A binder for this site on the Staphylococcus LytTR family transcriptional regulator has to match a chemically mixed surface. Its strands and loops present tyrosine rings and aliphatic side chains among acids, lysines and serines, so covering the nonpolar parts also means finding partners for polar groups that lose their water. Every structure and outcome here reflects what a predictive model makes of the interface, and none comes from an experiment.

Target sequence: MKLRLNIGNAYPEECVSIEGPEMTEEIQQLVSYVDDLGRLTEIKGSIEDDIYFLNVKDIRSFMSLNKKIYAYTRDTEYSVAYRLYELESALPTQFVRISKSEIVNIDAIYKLQLQANGLIRIYFNNIDYTHSSRRYLKMIKERLSL

Starting binder: EKMKEVYKVFLFANDDNTATVTAFELDDGTYILRILANEDGLERLPNLRMSKERMKRSIERKKEDYGINYIEE

A model of the two together, with the target as the first chain:
Amino acid sequence: MKLRLNIGNAYPEECVSIEGPEMTEEIQQLVSYVDDLGRLTEIKGSIEDDIYFLNVKDIRSFMSLNKKIYAYTRDTEYSVAYRLYELESALPTQFVRISKSEIVNIDAIYKLQLQANGLIRIYFNNIDYTHSSRRYLKMIKERLSL
Amino acid sequence: EKMKEVYKVFLFANDDNTATVTAFELDDGTYILRILANEDGLERLPNLRMSKERMKRSIERKKEDYGINYIEE
């Protein structure tokens, strides 16, 4: 793969151009990295009066319950002051909306299980799981190459 | 692991905004919350093993978020 750099005042906007004969896994990884530039890497989460600075890579999922948004790490639940639609647009691309009320980090998925009703059960470990809704099934299957 | 249901509450703000919160006790004395939200009737189990006190606080926080609109079983 060749690298070309054109840096200077003649280029008023930053641009990444990727050229090749076919889409490869290596090129897809480059696309994902570029798409994540300018995305959130850290958000504030709270427990009562305490404020924590959460690295988004450590967040397993976000859930909306009665217009309140919770972030889940491996062992802790936090309140966050974002709306799900804001998170969906601002988070790195490994975060995928799976229902009206939930976003998951696909890097935190342990396994997937196709249910008899056609929905997908998403496991984060042997006991912790959620489901995609029917509305989001096609998008999730495409994102996970299923 | 075996889970024993030890508490359940139905939360509602209006016809379209409801949830069931169920607490399960594990063999090691820790707890897991299951949340079944109205949207698609899909269950969710947060990955948190929590103490009895954290479980109670999480439930009370969710009840506060719905206000006085809940039914316990």
């Amino acid at each position: 793969m060749k690298l070309r750099l054109n840096i200077g005042n003649a280029y008023p906007e930053e641009c990444v151009s990727i050229e090749g004969p076919e889409m490869t896994e290596e090129i897809q990884q480059l696309v994902s990295y570029v798409d994540d530039l300018g995305r959130l890497t850290e958000i504030k989460g709270s427990i009562e009066d305490d404020i924590y600075f959460l690295n988004v890579k450590d967040i397993r999922s976000f859930m909306s319950l009665n217009k309140k948004i919770y972030a889940y790490t491996r062992d802790t639940e936090y309140s966050v002051a974002y709306r799900l639609y804001e998170l969906e647009s601002a988070l790195p691309t490994q975060f995928v909306r799976i229902s009206k009320s939930e976003i998951v980090n696909i890097d935190a998925i342990y396994k997937l299980q196709l249910q008899a009703n056609g929905l997908i059960r998403i496991y984060f470990n042997n006991i912790d799981y959620t489901h995609s809704s029917r509305r989001y099934l096609k998008m999730i299957k495409e994102r996970l190459s299923l | 692991e075996k889970m024993k249901e030890v508490y359940k509450v139905f939360l509602f703000a209006n016809d379209d905004n409801t949830a069931t919160v169920t607490a399960f006790e594990l063999d090691d004395g820790t707890y897991i919350l299951r949340i079944l939200a109205n949207e698609d009737g899909l269950e969710r189990l947060p990955n948190l093993r929590m103490s009895k006190e954290r479980m109670k606080r999480s439930i009370e926080r969710k009840k506060e978020d719905y206000g006085i609109n809940y039914i316990e079983e």

The starting binder meets the target mainly through its third and fourth strands and its first helix. Each variant is built from, and compared with, the best design so far, called the template. Edits always refer to binder residues.

N38V replaces an asparagine in the third strand that has no lasting contact with the target. Predicted affinity rises sharply, and the variant becomes the template. V38 also stays clear of the target, but binder F12 now meets target L65 and N66, and binder I35 moves from target M63 to Y72. Valine favors strand geometry, so the gain may come indirectly through the binder's own sheet.

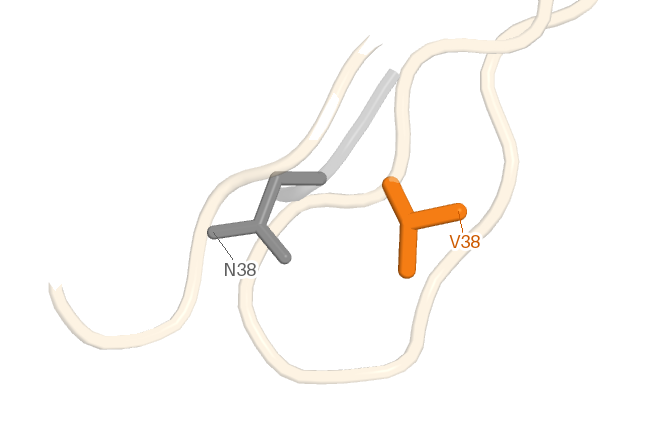
N38V, with the old binder laid onto the new pose, the old side chain gray and the new one orange; target residues, blue in close-ups, are too distant to appear here. Only one of the repeated predictions is pictured each time, with dashes for its possible hydrogen bonds; the text goes by what most predictions agree on, which may be fewer bonds.

E39Q alters the next residue, a glutamate that forms a salt bridge with target K100 and a hydrogen bond with target S101. The variant ranks better and is carried forward. The pose shifts: Q39 hydrogen bonds to the backbone of target S64, and fourth-strand residues E43, R44 and N47 add contacts with target Y129, T130 and D128, respectively. The F12 contacts disappear, so a closer fit along the fourth strand may be what pays.

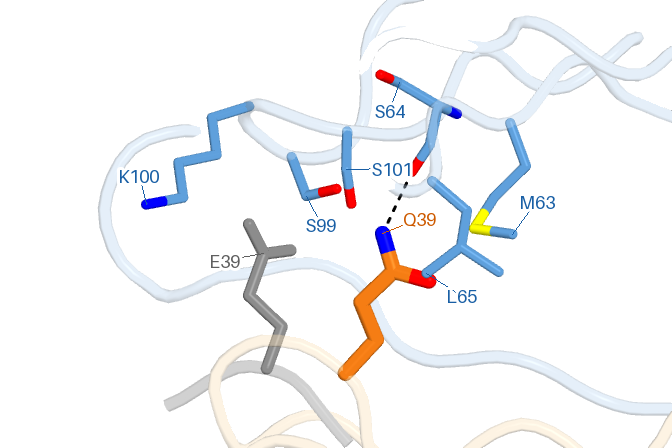
E39Q among target M63, S64, L65, S99, K100 and S101.

Q39A removes the amide that bonds to the backbone of target S64. This is predicted to be very harmful, and the template keeps Q39. Alanine makes no stable contact, and neighboring binder D40 loses its salt bridge with target K100. The position seems to need a side chain that can hydrogen bond, which a methyl group cannot.

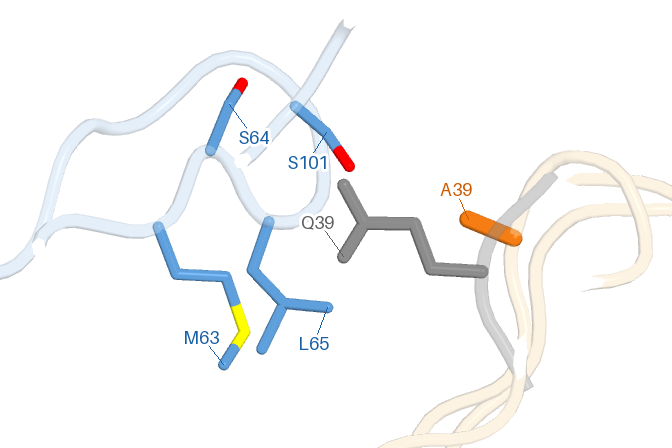
Q39A with target M63, S64, L65 and S101.

R49K changes a fourth-strand arginine that rests against target D75 and shares a backbone hydrogen bond with it. Predicted affinity falls, so R49 stays. Lysine only grazes target D75, and the salt bridge from binder D40 to target K100 is lost. Since the charge is unchanged, arginine's longer reach or broad, flat tip probably matters.

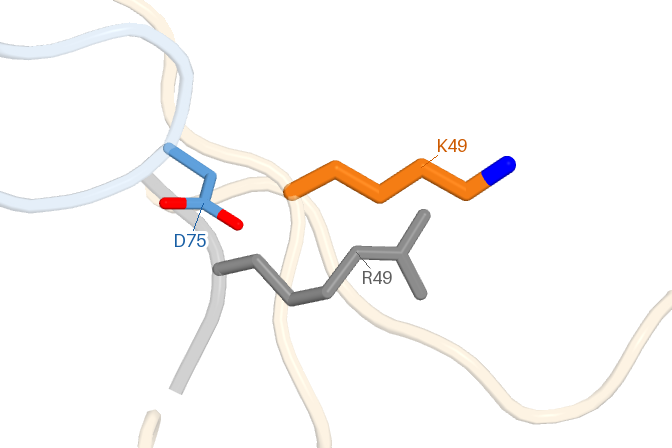
R49K beside target D75.

R44E reverses the charge of a fourth-strand residue lying against target M63 and T130. The variant is expected to be a much weaker binder and is set aside. It adopts a different pose, in which E44 merely brushes target H131. A shorter, acidic side chain may be unable to hold this strand in place, although the rearrangement makes a single cause hard to isolate.

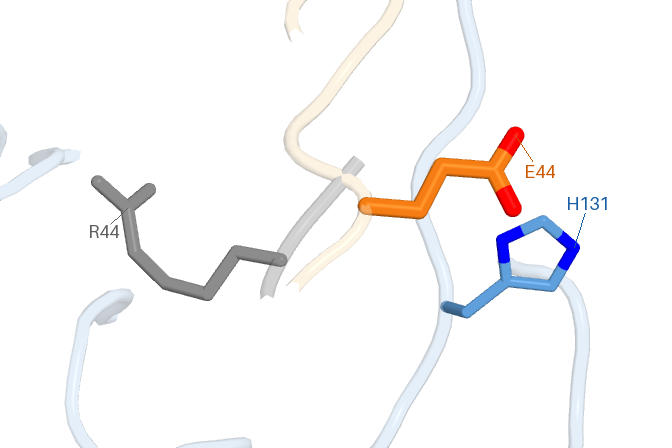
R44E near target H131, with the old binder laid onto the new pose.

In the helix, R57K replaces an arginine that leans on target E48 and forms a salt bridge with it. The edit is predicted to be harmless but brings no gain, so the template stands. K57 still touches target E48 without the salt bridge, suggesting that this particular ion pair contributes little.

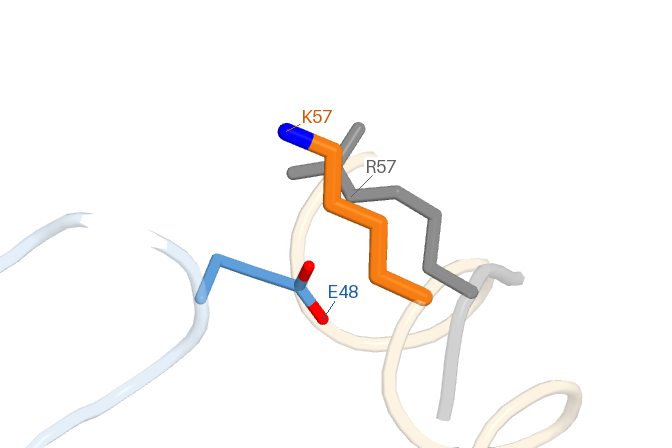
R57K next to target E48.

L48F puts an aromatic ring where a fourth-strand leucine nestles among target Y72, D75, T76 and E77. It ranks far worse, and leucine is retained. F48 keeps most of these neighbors but loses target E77, while binder R49 gives up its contact and backbone hydrogen bond with target D75. The larger, rigid ring probably fits poorly and displaces the adjoining backbone.

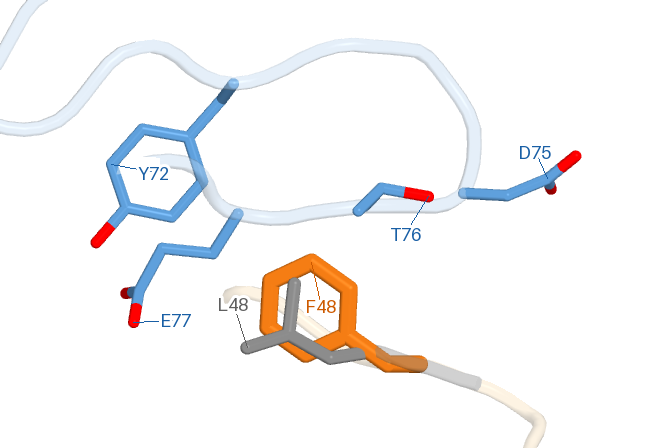
L48F with target Y72, D75, T76 and E77.

K62N shortens and neutralizes a helix lysine that pairs with target E77. Predicted affinity holds about level, and the template is unchanged. N62 has no persistent target contact, while binder R61 comes to rest on target Y70. The salt bridge appears dispensable, as ion pairs often are when water competes for both charges.

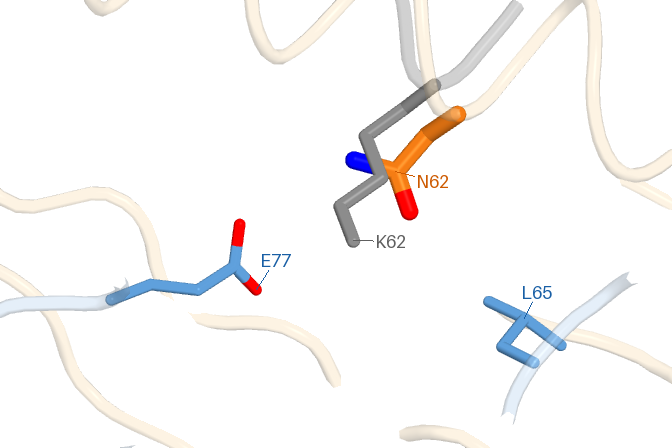
K62N with target L65 and E77.

K62Y trades the same lysine, and its salt bridge to target E77, for a bulky phenol. The variant ranks about the same, so K62 remains. Y62 hydrogen bonds to target E77 and lies against target L65. With lysine, asparagine and tyrosine all comparable, this position seems permissive, and added contacts there need not improve a design.

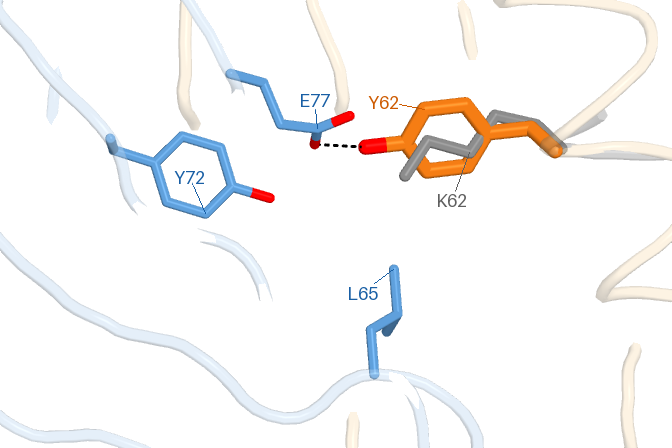
K62Y with target L65, Y72 and E77.

R54V removes a helix arginine that touches target I47, forms a salt bridge with target D50 and hydrogen bonds to target Y52. Predicted affinity falls steeply, and the edit is dropped. The pose shifts, leaving V54 in faint contact with target D75 and T76, and binder E43 loses its hold on target Y129. Arginine likely anchors the helix by combining reach, charge and hydrogen bonding, all of which valine lacks.

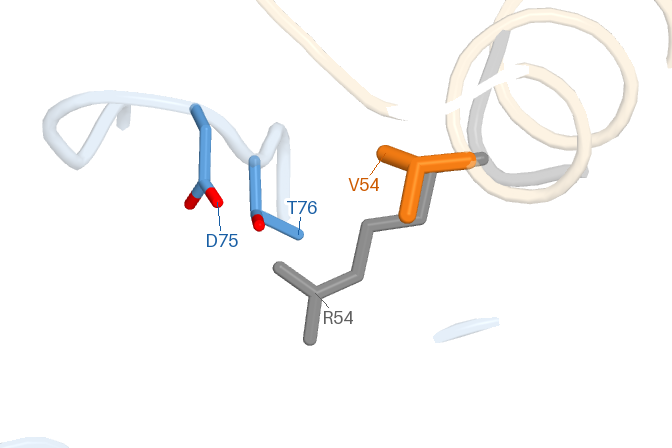
R54V near target D75 and T76, with the old binder superimposed on the new pose.

L45V trims a fourth-strand leucine that sits against target Y129 and pairs with it backbone to backbone. The change is predicted to be neutral, and L45 is kept. Valine preserves both interactions. The backbone pairing is probably the main job here, and a smaller aliphatic residue suited to strands can support it equally well.

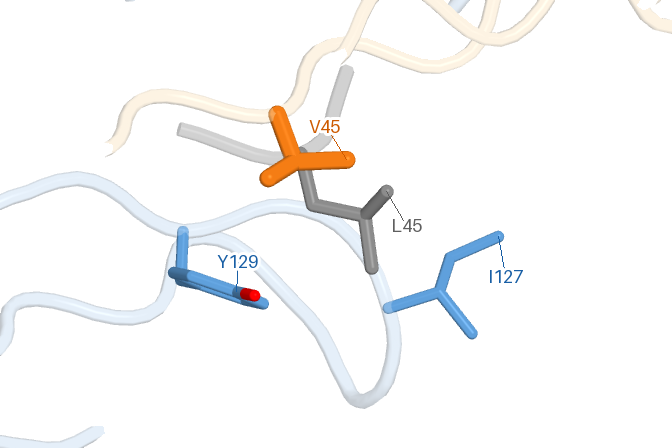
L45V alongside target I127 and Y129.

Earlier in that strand, L42T replaces a leucine in contact with target S133. The result is expected to be a weaker binder and is not adopted. T42 still touches target S133, so the contacts do not explain the decline. One possibility is that the smaller, more polar threonine buries less nonpolar surface against this loop.

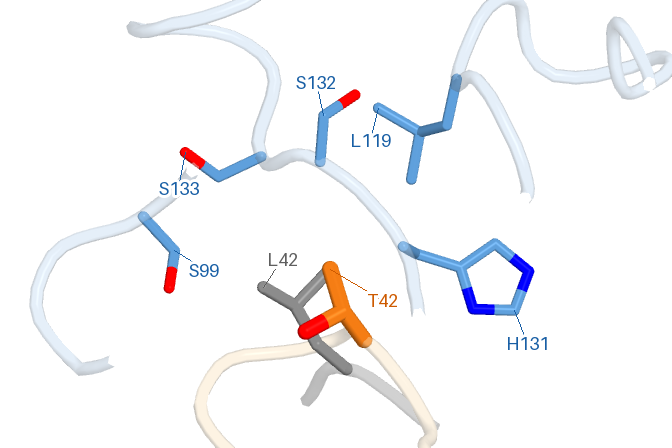
L42T among target S99, L119, H131, S132 and S133.

D65R reverses the charge of a helix aspartate that forms a salt bridge with target K68 and a backbone hydrogen bond to target N66. The variant ranks far worse, leaving D65 in the template. R65 hydrogen bonds to target Y70 but brings its positive charge close to target K68. Binder N47 and R49 also lose their hydrogen bonds to target D128 and D75. Repulsion at the helix plausibly disturbs the strand contacts as well.

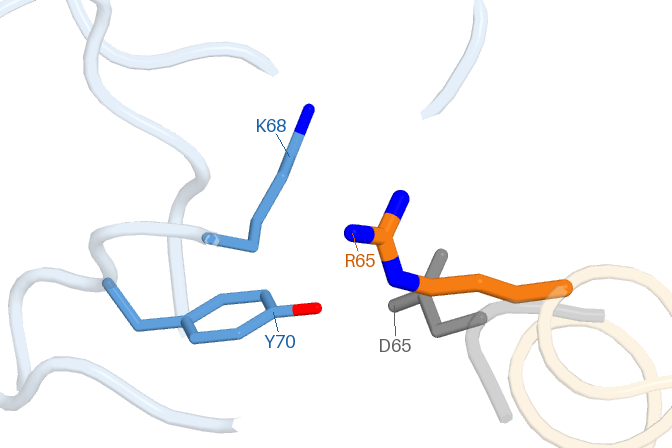
D65R with target K68 and Y70, the old binder overlaid on the new pose.

L36K puts a charge in the third strand, where leucine only skims target Y129. Predicted affinity hardly moves, and the template keeps leucine. K36 finds no regular partner on the target. Binder F12 and I35 regain contacts while binder N47 and R49 lose some, so these changes may offset each other around a position that is itself peripheral.

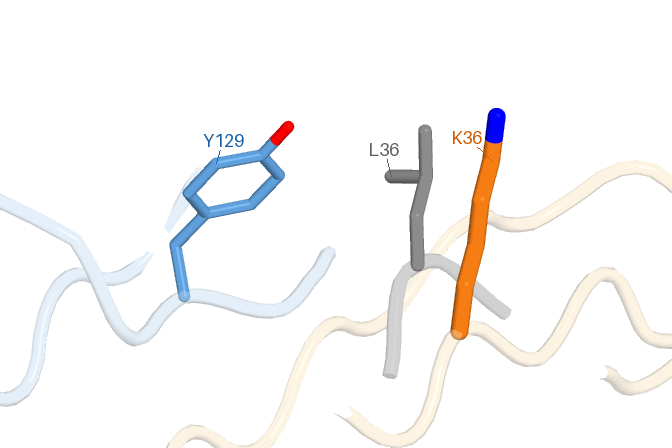
L36K near target Y129.

P46T replaces a fourth-strand proline that rests on target Y72. The edit is predicted to be helpful, and this variant becomes the template. T46 keeps the contact with target Y72, and its binder neighbor L45 now reaches target I127. Threonine restores a backbone NH and suits an extended chain, which may let the strand settle more regularly against the target.

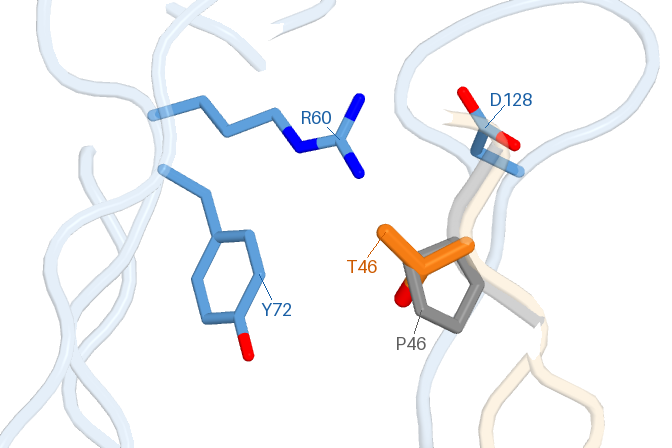
P46T with target R60, Y72 and D128.

R44P removes an arginine that, in the new template, lies against target M63 and T130 and also forms a salt bridge with target E102. Predicted affinity drops a long way, so R44 is retained. Proline still touches target M63 and T130, but the salt bridge is gone, and binder E43 loses its hydrogen bonds to target Y129 and H131. Taken with R44E, this suggests that a long, positive side chain matters here, and proline may also distort the strand.

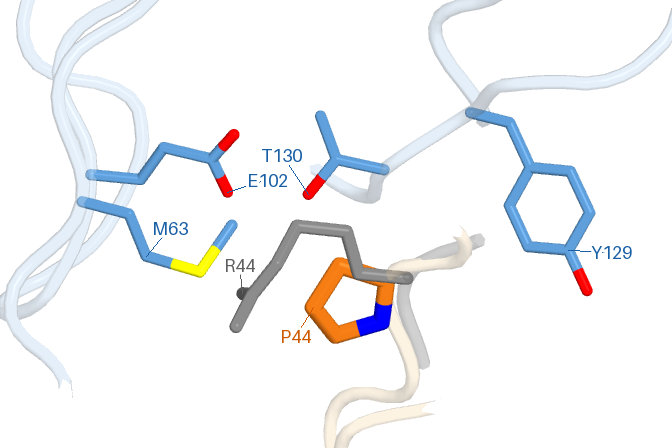
R44P with target M63, E102, Y129 and T130.

Q39D places a short acid where glutamine bonds to the backbone of target S64. The variant ranks level with the template, which keeps Q39. D39 hydrogen bonds to target S101 instead, and binder E43 gains a salt bridge with target R121. Negative charge is thus tolerated in this background, so the earlier gain from E39Q may owe more to hydrogen-bond geometry than to neutrality.

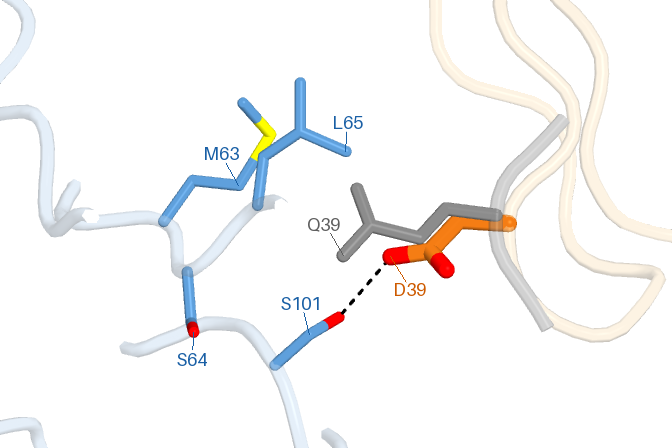
Q39D with target M63, S64, L65 and S101.

The best design overall is N38V/E39Q/P46T. It ranks far better than the starting binder, and its interface is predicted with confidence.

Final binder: EKMKEVYKVFLFANDDNTATVTAFELDDGTYILRILAVQDGLERLTNLRMSKERMKRSIERKKEDYGINYIEE

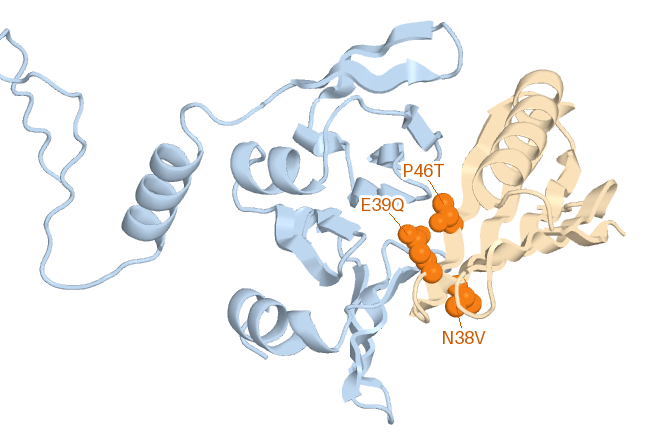
The whole final complex, with the target pale blue, the binder pale orange and the side chains changed by N38V/E39Q/P46T as orange spheres.

The predictions favor a binder whose fourth strand carries much of the interface, with backbone hydrogen bonds from positions 43, 45, 47 and 49 to target H131, Y129, D128 and D75, respectively. Along that strand they prefer arginine at 44, reaching target M63, T130 and E102, and leucine at 48, beside target Y72. Leucine is favored over threonine at 42, threonine over proline at 46, and arginine over lysine at 49. In the third strand, they favor valine at 38, apparently for structural support, and a hydrogen-bonding glutamine or aspartate at 39.

On the helix, the charges that seem to count are binder R54, facing target D50, and binder D65, facing target K68. Binder positions 36, 45, 57 and 62 accept the substitutions tried and offer the most freedom. The changes to avoid, by these predictions, are charge reversal at 44 or 65, proline at 44 or 46, phenylalanine at 48, and small nonpolar side chains at 39 or 54.